Student: The target is methylated-DNA--protein-cysteine methyltransferase from Malacalcyonacea.

Target sequence: MEEVHIVDSPLGHIRITYNNKGIKGVKFTKDPDKTSSVNNPNNENLQLAVKWFEAYFRDPNETKSMKFPTLDMEAHNGKAFMCKVWNVLKDRIGPGQTISYGELAKLCGSPKAARAVGQAMKTNPFTIFVPCHRVINASGEMGNYSSGVDKKQWLLKHEGEDFSTPTK

Starting minibinder sequence: SLPPLTQEEIMEAYLRFQNAMRRLRRGDLDERERIFGEMLELYRRYRERPRAEQLFRFPLSEGVREALERIAETGDTSEIRRFLEQ

This is the structural model for those sequences.
Amino acid sequence: MEEVHIVDSPLGHIRITYNNKGIKGVKFTKDPDKTSSVNNPNNENLQLAVKWFEAYFRDPNETKSMKFPTLDMEAHNGKAFMCKVWNVLKDRIGPGQTISYGELAKLCGSPKAARAVGQAMKTNPFTIFVPCHRVINASGEMGNYSSGVDKKQWLLKHEGEDFSTPTK
Amino acid sequence: SLPPLTQEEIMEAYLRFQNAMRRLRRGDLDERERIFGEMLELYRRYRERPRAEQLFRFPLSEGVREALERIAETGDTSEIRRFLEQ
């Protein structure tokens, strides 16, 4: 029912989990088991996802005109507000744009829910497809990222945003 | 054999190639030649290390990648201007 495909990227290996309803999950992985990787040519959403990632890493602006794979939100049932946040972020905040946690809460119709938006960012099951790396602090500082601050900074620079490296 | 490129090396160099590709379209010939020379130095530094394909596959056009390959092999930097004038 559920299958996994591993793709290479400049940020390391990306694990795509998919089923007959669409993409179930996307995350970076340090320990890819490529022997269990299945690239099913008949799964339309997997093929869309692979082509989308190739375009994204080549130039994020190429993705703006591409057909987007279906994300299987039902795999994450019981999280209606989080799914709303993920969909709003995916649909409204494109490459080269950023948004604060509070402004995203406002856009989701829940202007006082910035903390819940933060929780949705921490639990994002669709790395890059749901662009939580584009959500920043109201101060304009980059903030944290579930896959690491170095990857967030890279993704933002790749998309045309030039954030200063935090003190480290 | 040579050690693989580290993840940090890939991430940094990838952005440098991407930025260089954007600048190749905008500069005059002298500036574009300088940018290509910089790309050639990066290419030569990394081309023999495992995982280098991730640096070259996505951010470079096929023509630029082939020209970098050819010129790095021959060492004939006069070919840079000829390539850019095409």

Tutor: The structures and effects we discuss are a model's predictions, plausible but unconfirmed by experiment.

Student: The first candidate changes binder Met11 to Tyr, Leu15 to Ile and Gln54 to Asn. Met11 lies against target Leu11, Asp150, Lys151 and Trp154, Leu15 meets target Trp154, Lys157 and His158, and Gln54 grazes target Asp8, Ser9 and Pro10. What does this do to the strength of the complex?

Tutor: It is predicted to weaken it greatly, leaving no reliable binding pose. Tyrosine may be too bulky to replace flexible methionine, but the three effects can't be separated.

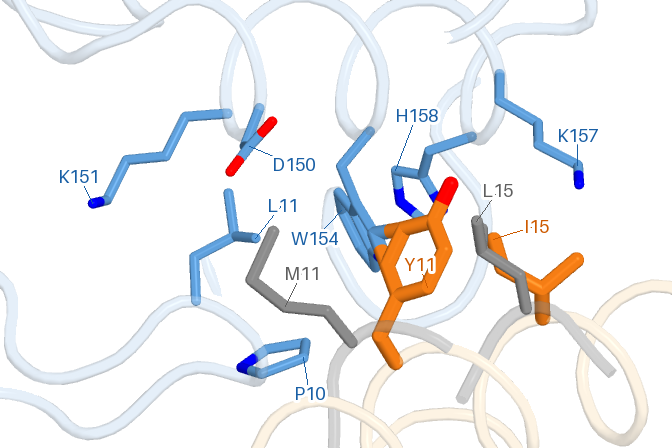
Met11 to Tyr and Leu15 to Ile near target Leu11 and Trp154, with old side chains gray, new ones orange and target residues blue. Dashes in these pictures mark polar contacts in a single prediction; the discussion ignores those that don't recur across predictions.

Student: Binder Gln7 hydrogen-bonds to the backbone of target Pro10 and touches target Leu11. Does Gln7 to Phe improve or worsen binding?

Tutor: It worsens predicted binding severely, and the binder's placement becomes uncertain. Phenylalanine's side chain cannot make that hydrogen bond, and its ring may crowd the target's loop.

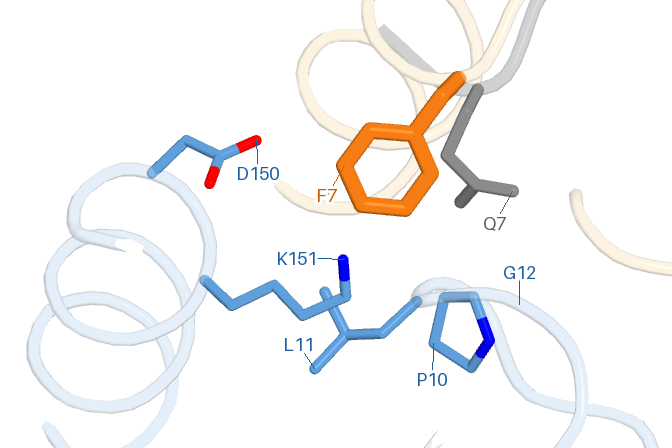
Gln7 to Phe, overlaid on the parent's pose, beside target Pro10 and Leu11.

Student: Binder Tyr14 rests against target Pro10 and Trp154 and hydrogen-bonds to the backbone of target Phe57. What's the effect of Tyr14 to Phe?

Tutor: Positive, and strongly so in the model. This becomes the parent, the design that further mutations build on. The hydrogen bond goes, but the ring keeps its packing and adds target His158, while binder Phe58 gains contact with target Pro10 and Phe57. Burying the hydroxyl probably costs more than its bond repays.

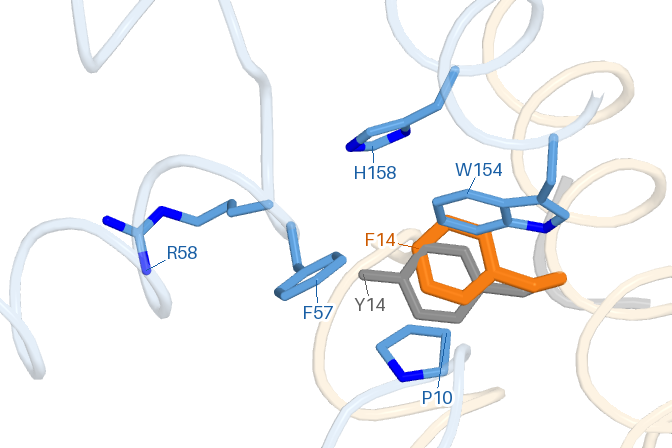
Tyr14 to Phe among target Pro10, Phe57, Trp154 and His158.

Student: Next come Phe14 to Leu, Glu53 to Gly and Gln54 to His. Besides that ring, the binder gives up Glu53, which has no lasting target contact, and Gln54, which touches target Ser9. Would you keep this candidate or drop it?

Tutor: Drop it; predicted binding suffers badly, with no dependable pose. Leucine may fill the ring's space poorly, and glycine could loosen the binder's third helix, though neither is tested alone.

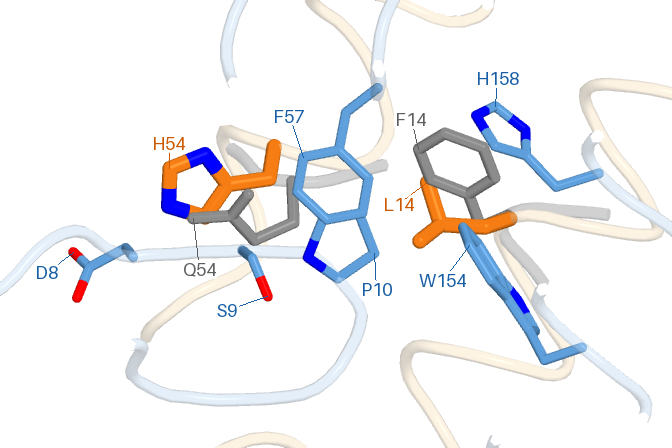
Phe14 to Leu and Gln54 to His, overlaid on the parent's pose, near target Ser9, Pro10 and Trp154.

Student: Binder Arg57, in that third helix, forms a salt bridge with target Glu54. Can the Arg57 to Leu candidate out-bind the parent?

Tutor: No, it is predicted to fall far short, and the model cannot place it securely. Leucine is shorter and uncharged, so losing the pairing with the glutamate is the likely cause.

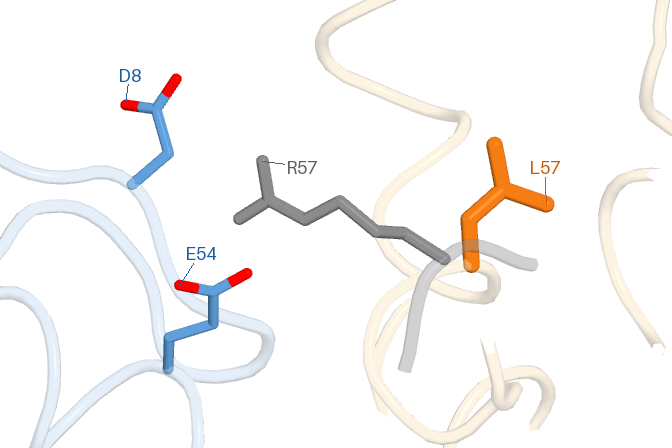
Arg57 to Leu beside target Asp8 and Glu54.

Student: Binder Phe58, in a loop, touches target Pro10, Glu54 and Phe57, while binder Met11 and Phe14 both meet target Trp154. What do Met11 to Phe, Phe14 to Leu and Phe58 to Trp together do to the complex?

Tutor: They weaken it sharply in the prediction. No trustworthy arrangement emerges, so the contacts can't tell us which mutation is responsible.

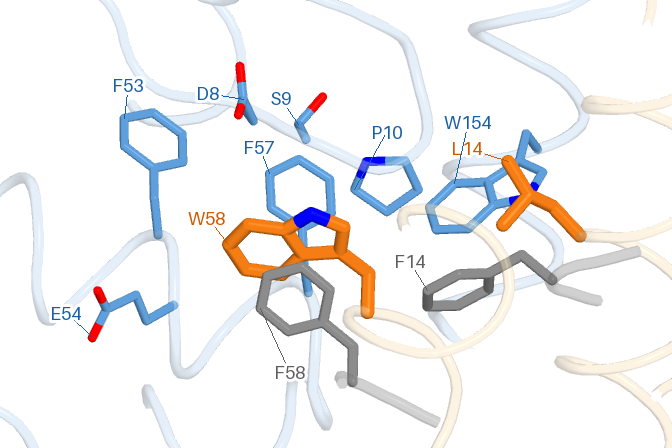
Phe58 to Trp and Phe14 to Leu near target Pro10, Glu54, Phe57 and Trp154.

Student: Can you tell me whether Phe58 to Trp alone, at that same patch, improves or worsens binding?

Tutor: It improves predicted binding and joins the parent. Trp58 keeps the old contacts, reaches target Asp8 and Ser9, and hydrogen-bonds to target Glu54. The larger ring and its NH donor seem to suit this partly polar patch. That also points to the mutations at binder positions 11 and 14, singly or together, as the previous candidate's problem.

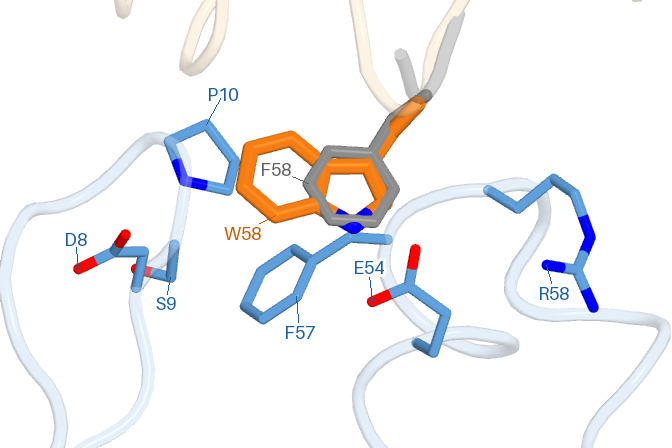
Phe58 to Trp among target Asp8, Ser9, Pro10, Glu54 and Phe57.

Student: In the binder's first helix, Ile10 touches target Pro10, and Phe14 and Leu15 share target Trp154 and His158. What's the effect of Ile10 to Leu, Phe14 to Val and Leu15 to Ala?

Tutor: Negative, by a wide computed margin, and the pose is unresolved. Valine and alanine are much smaller than the residues they replace and plausibly leave target Trp154 poorly covered, although Leu10 might contribute too.

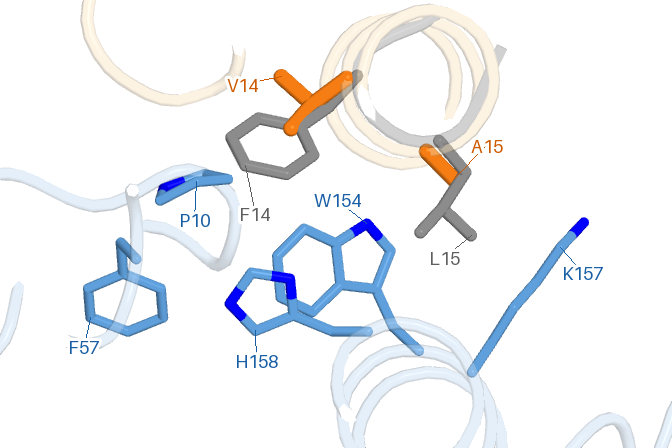
Phe14 to Val and Leu15 to Ala facing target Pro10, Trp154, Lys157 and His158.

Student: Binder Gln18 touches and hydrogen-bonds to target His158, whereas binder Asn19 and Glu69 make no persistent target contact. Would you keep or drop Gln18 to Lys with Asn19 to Asp and Glu69 to Asp?

Tutor: Keep it; modelled binding improves, and all three pass into the parent. Lys18 retains glutamine's interactions and adds a hydrogen bond to the backbone of target His158, perhaps through its longer reach. Neither aspartate engages the target steadily, but the gain can only be assigned to the group.

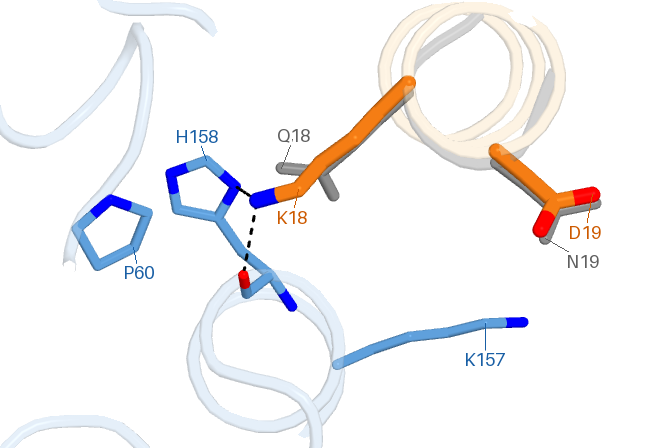
Gln18 to Lys and Asn19 to Asp, shown with target Pro60, Lys157 and His158.

Student: Binder Trp58 now lies against target Asp8, Ser9, Pro10 and Phe57 and bonds to target Glu54. Can a reversal, Trp58 to Phe, out-bind the parent?

Tutor: No, its predicted binding is far poorer. Phe58 touches target Pro10, Glu54, Phe57 and Arg58 but loses the hydrogen bond and the reach to target Asp8 and Ser9. Elsewhere, binder Gln7 gains a bond to the backbone of target Gly12, and binder Gln54 meets target Asp8. These apparently don't make up for the tryptophan.

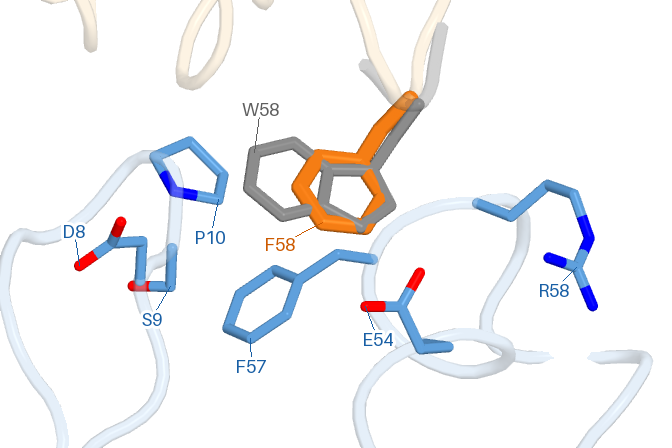
Trp58 to Phe near target Asp8, Ser9, Pro10, Glu54 and Arg58.

Student: Binder Phe14 sits against target Pro10, Trp154 and His158. What does Phe14 to His do to the strength of the complex?

Tutor: It weakens it, according to the model. His14 still meets target Pro10 and Trp154, loses His158, and hydrogen-bonds to the backbone of target Phe57, as tyrosine does. Both polar rings make that bond and both trail phenylalanine, suggesting that this site prefers a nonpolar ring.

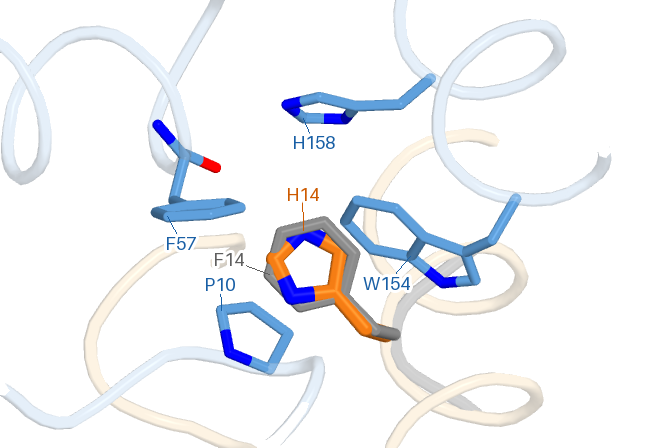
Phe14 to His among target Pro10, Phe57, Trp154 and His158.

Student: Binder Lys18 bonds to the side chain and backbone of target His158. Does Lys18 to Thr improve or worsen binding?

Tutor: It is expected to worsen it. Thr18 has no stable contact with the target, most likely because it is too short to span the gap.

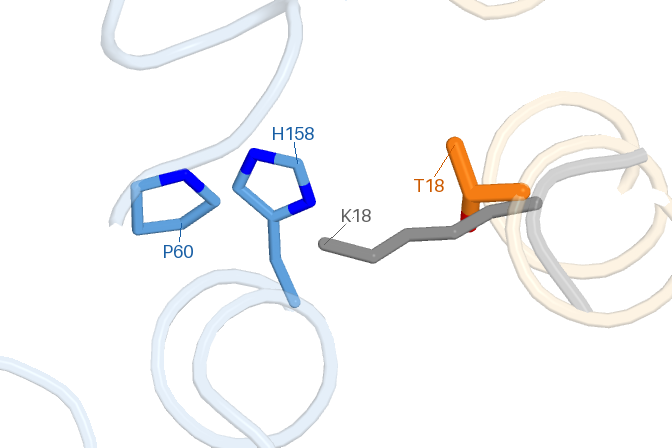
Lys18 to Thr, shown with target Pro60 and His158.

Student: And, what's the effect of binder Leu15 to Pro, where leucine covers target Trp154, Lys157 and His158?

Tutor: Negative, as modelled. Pro15 keeps only target Lys157, though binder Gln7 gains a bond to the backbone of target Gly12. Lost packing against the aromatic rings probably matters, and proline, lacking a backbone NH, may also distort the helix.

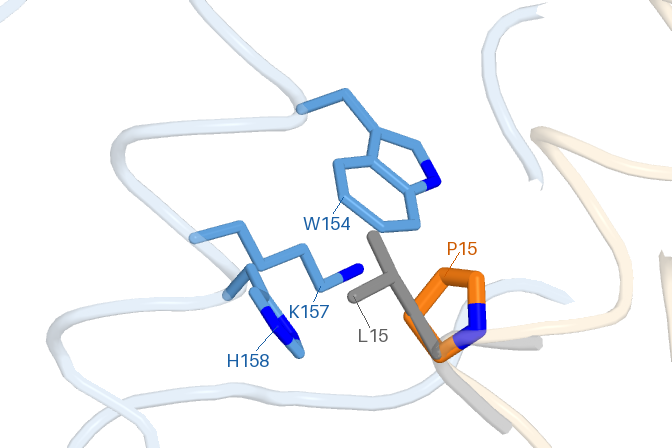
Leu15 to Pro opposite target Trp154, Lys157 and His158.

Student: Binder Ile10 and Phe14 share target Pro10, and binder Met11 fits among target Leu11, Asp150, Lys151 and Trp154. Would you keep a candidate with Ile10 to Val, Met11 to Ala and Phe14 to Leu?

Tutor: Drop it; computed binding falls steeply, and no convincing complex forms. Each side chain shrinks, which could hollow out the hydrophobic center of the interface. Their individual shares are unknown.

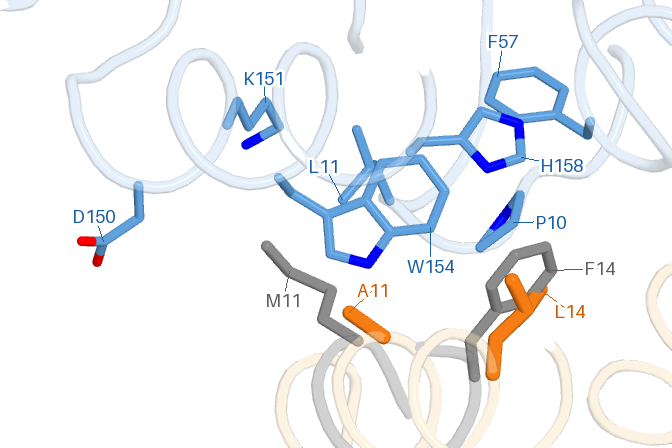
Met11 to Ala and Phe14 to Leu near target Pro10, Leu11 and Trp154.

Student: Binder Phe14, Leu15 and Lys18 all touch target His158. Can a candidate with Phe14 to Tyr, Leu15 to Met and Lys18 to Arg out-bind the parent?

Tutor: No, the prediction puts it far behind. All three positions keep their contacts, and Tyr14 adds the bond to the backbone of target Phe57, so contacts alone don't explain the loss. The hydroxyl is a suspect, given the earlier single mutation, but methionine and arginine aren't cleared.

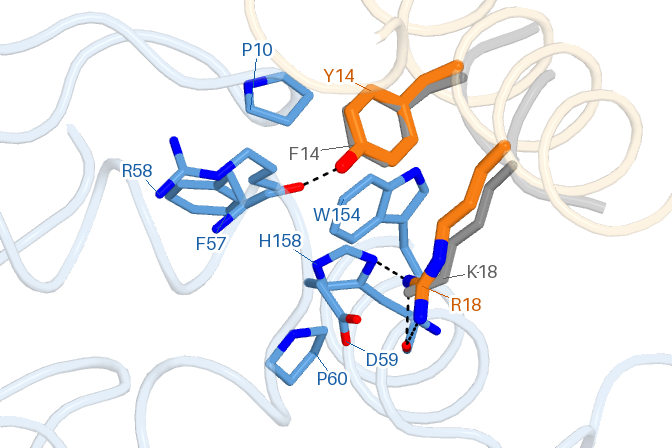
Phe14 to Tyr and Lys18 to Arg around target Phe57, Trp154 and His158.

Student: Binder Leu15 leans on target Trp154, Lys157 and His158, binder Lys18 bonds to that histidine, and binder Gln54 brushes target Asp8, Ser9, Pro10 and His13. What do Leu15 to Gln, Lys18 to Ile and Gln54 to Ser do to the complex?

Tutor: They are predicted to weaken it greatly, leaving its geometry in doubt. Glutamine puts a polar group where leucine packs, and isoleucine cannot supply lysine's hydrogen bonds. Either could hurt, but none of the three is isolated.

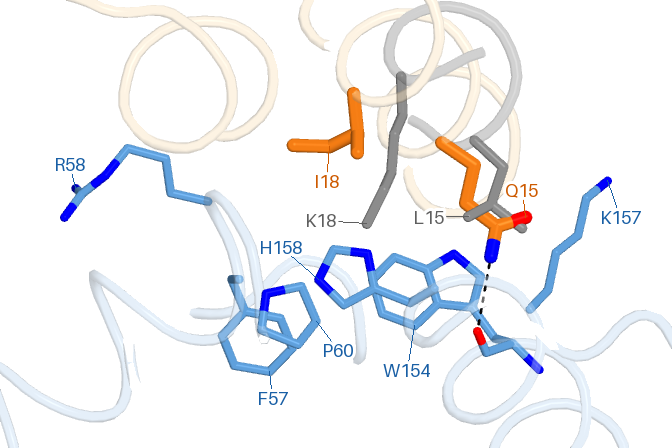
Leu15 to Gln and Lys18 to Ile near target Trp154, Lys157 and His158.

Student: Which design comes out best overall?

Tutor: The one carrying Tyr14 to Phe, Gln18 to Lys, Asn19 to Asp, Phe58 to Trp and Glu69 to Asp. Its interface is modelled with confidence, and its predicted binding is far better than the starting design's.

Final sequence: SLPPLTQEEIMEAFLRFKDAMRRLRRGDLDERERIFGEMLELYRRYRERPRAEQLFRWPLSEGVREALDRIAETGDTSEIRRFLEQ

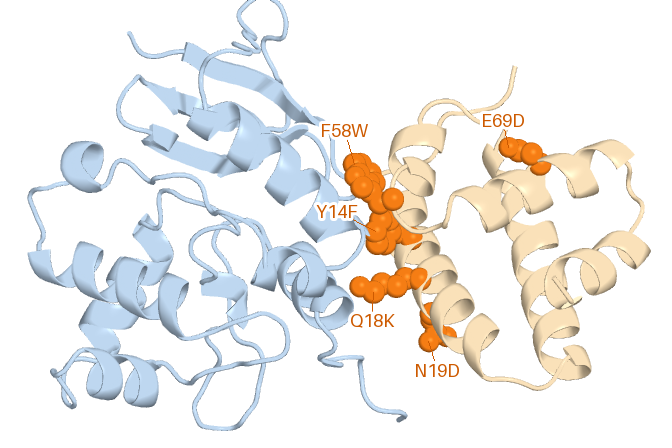
The whole final complex, with the target pale blue, the binder pale orange and side chains that differ from the start as orange spheres.

Student: So what does this target want from a binder?

Tutor: The predictions favor a hydrophobic helix face, here Ile10, Met11, Phe14 and Leu15, covering target Pro10, Leu11 and Trp154. Phenylalanine is the best residue tried at binder position 14, while the evidence for positions 10 and 11 comes only from combined mutations. At binder position 58, tryptophan is favored, offering broad packing and a hydrogen bond to target Glu54.

Around that core, they favor long polar side chains on the binder: Gln7 for the backbone of target Pro10, Lys18 for target His158 and positively charged Arg57 for target Glu54. They argue against a polar ring at binder position 14, proline at 15, shrinking several core side chains together, and trading those outer polar residues for short or hydrophobic ones.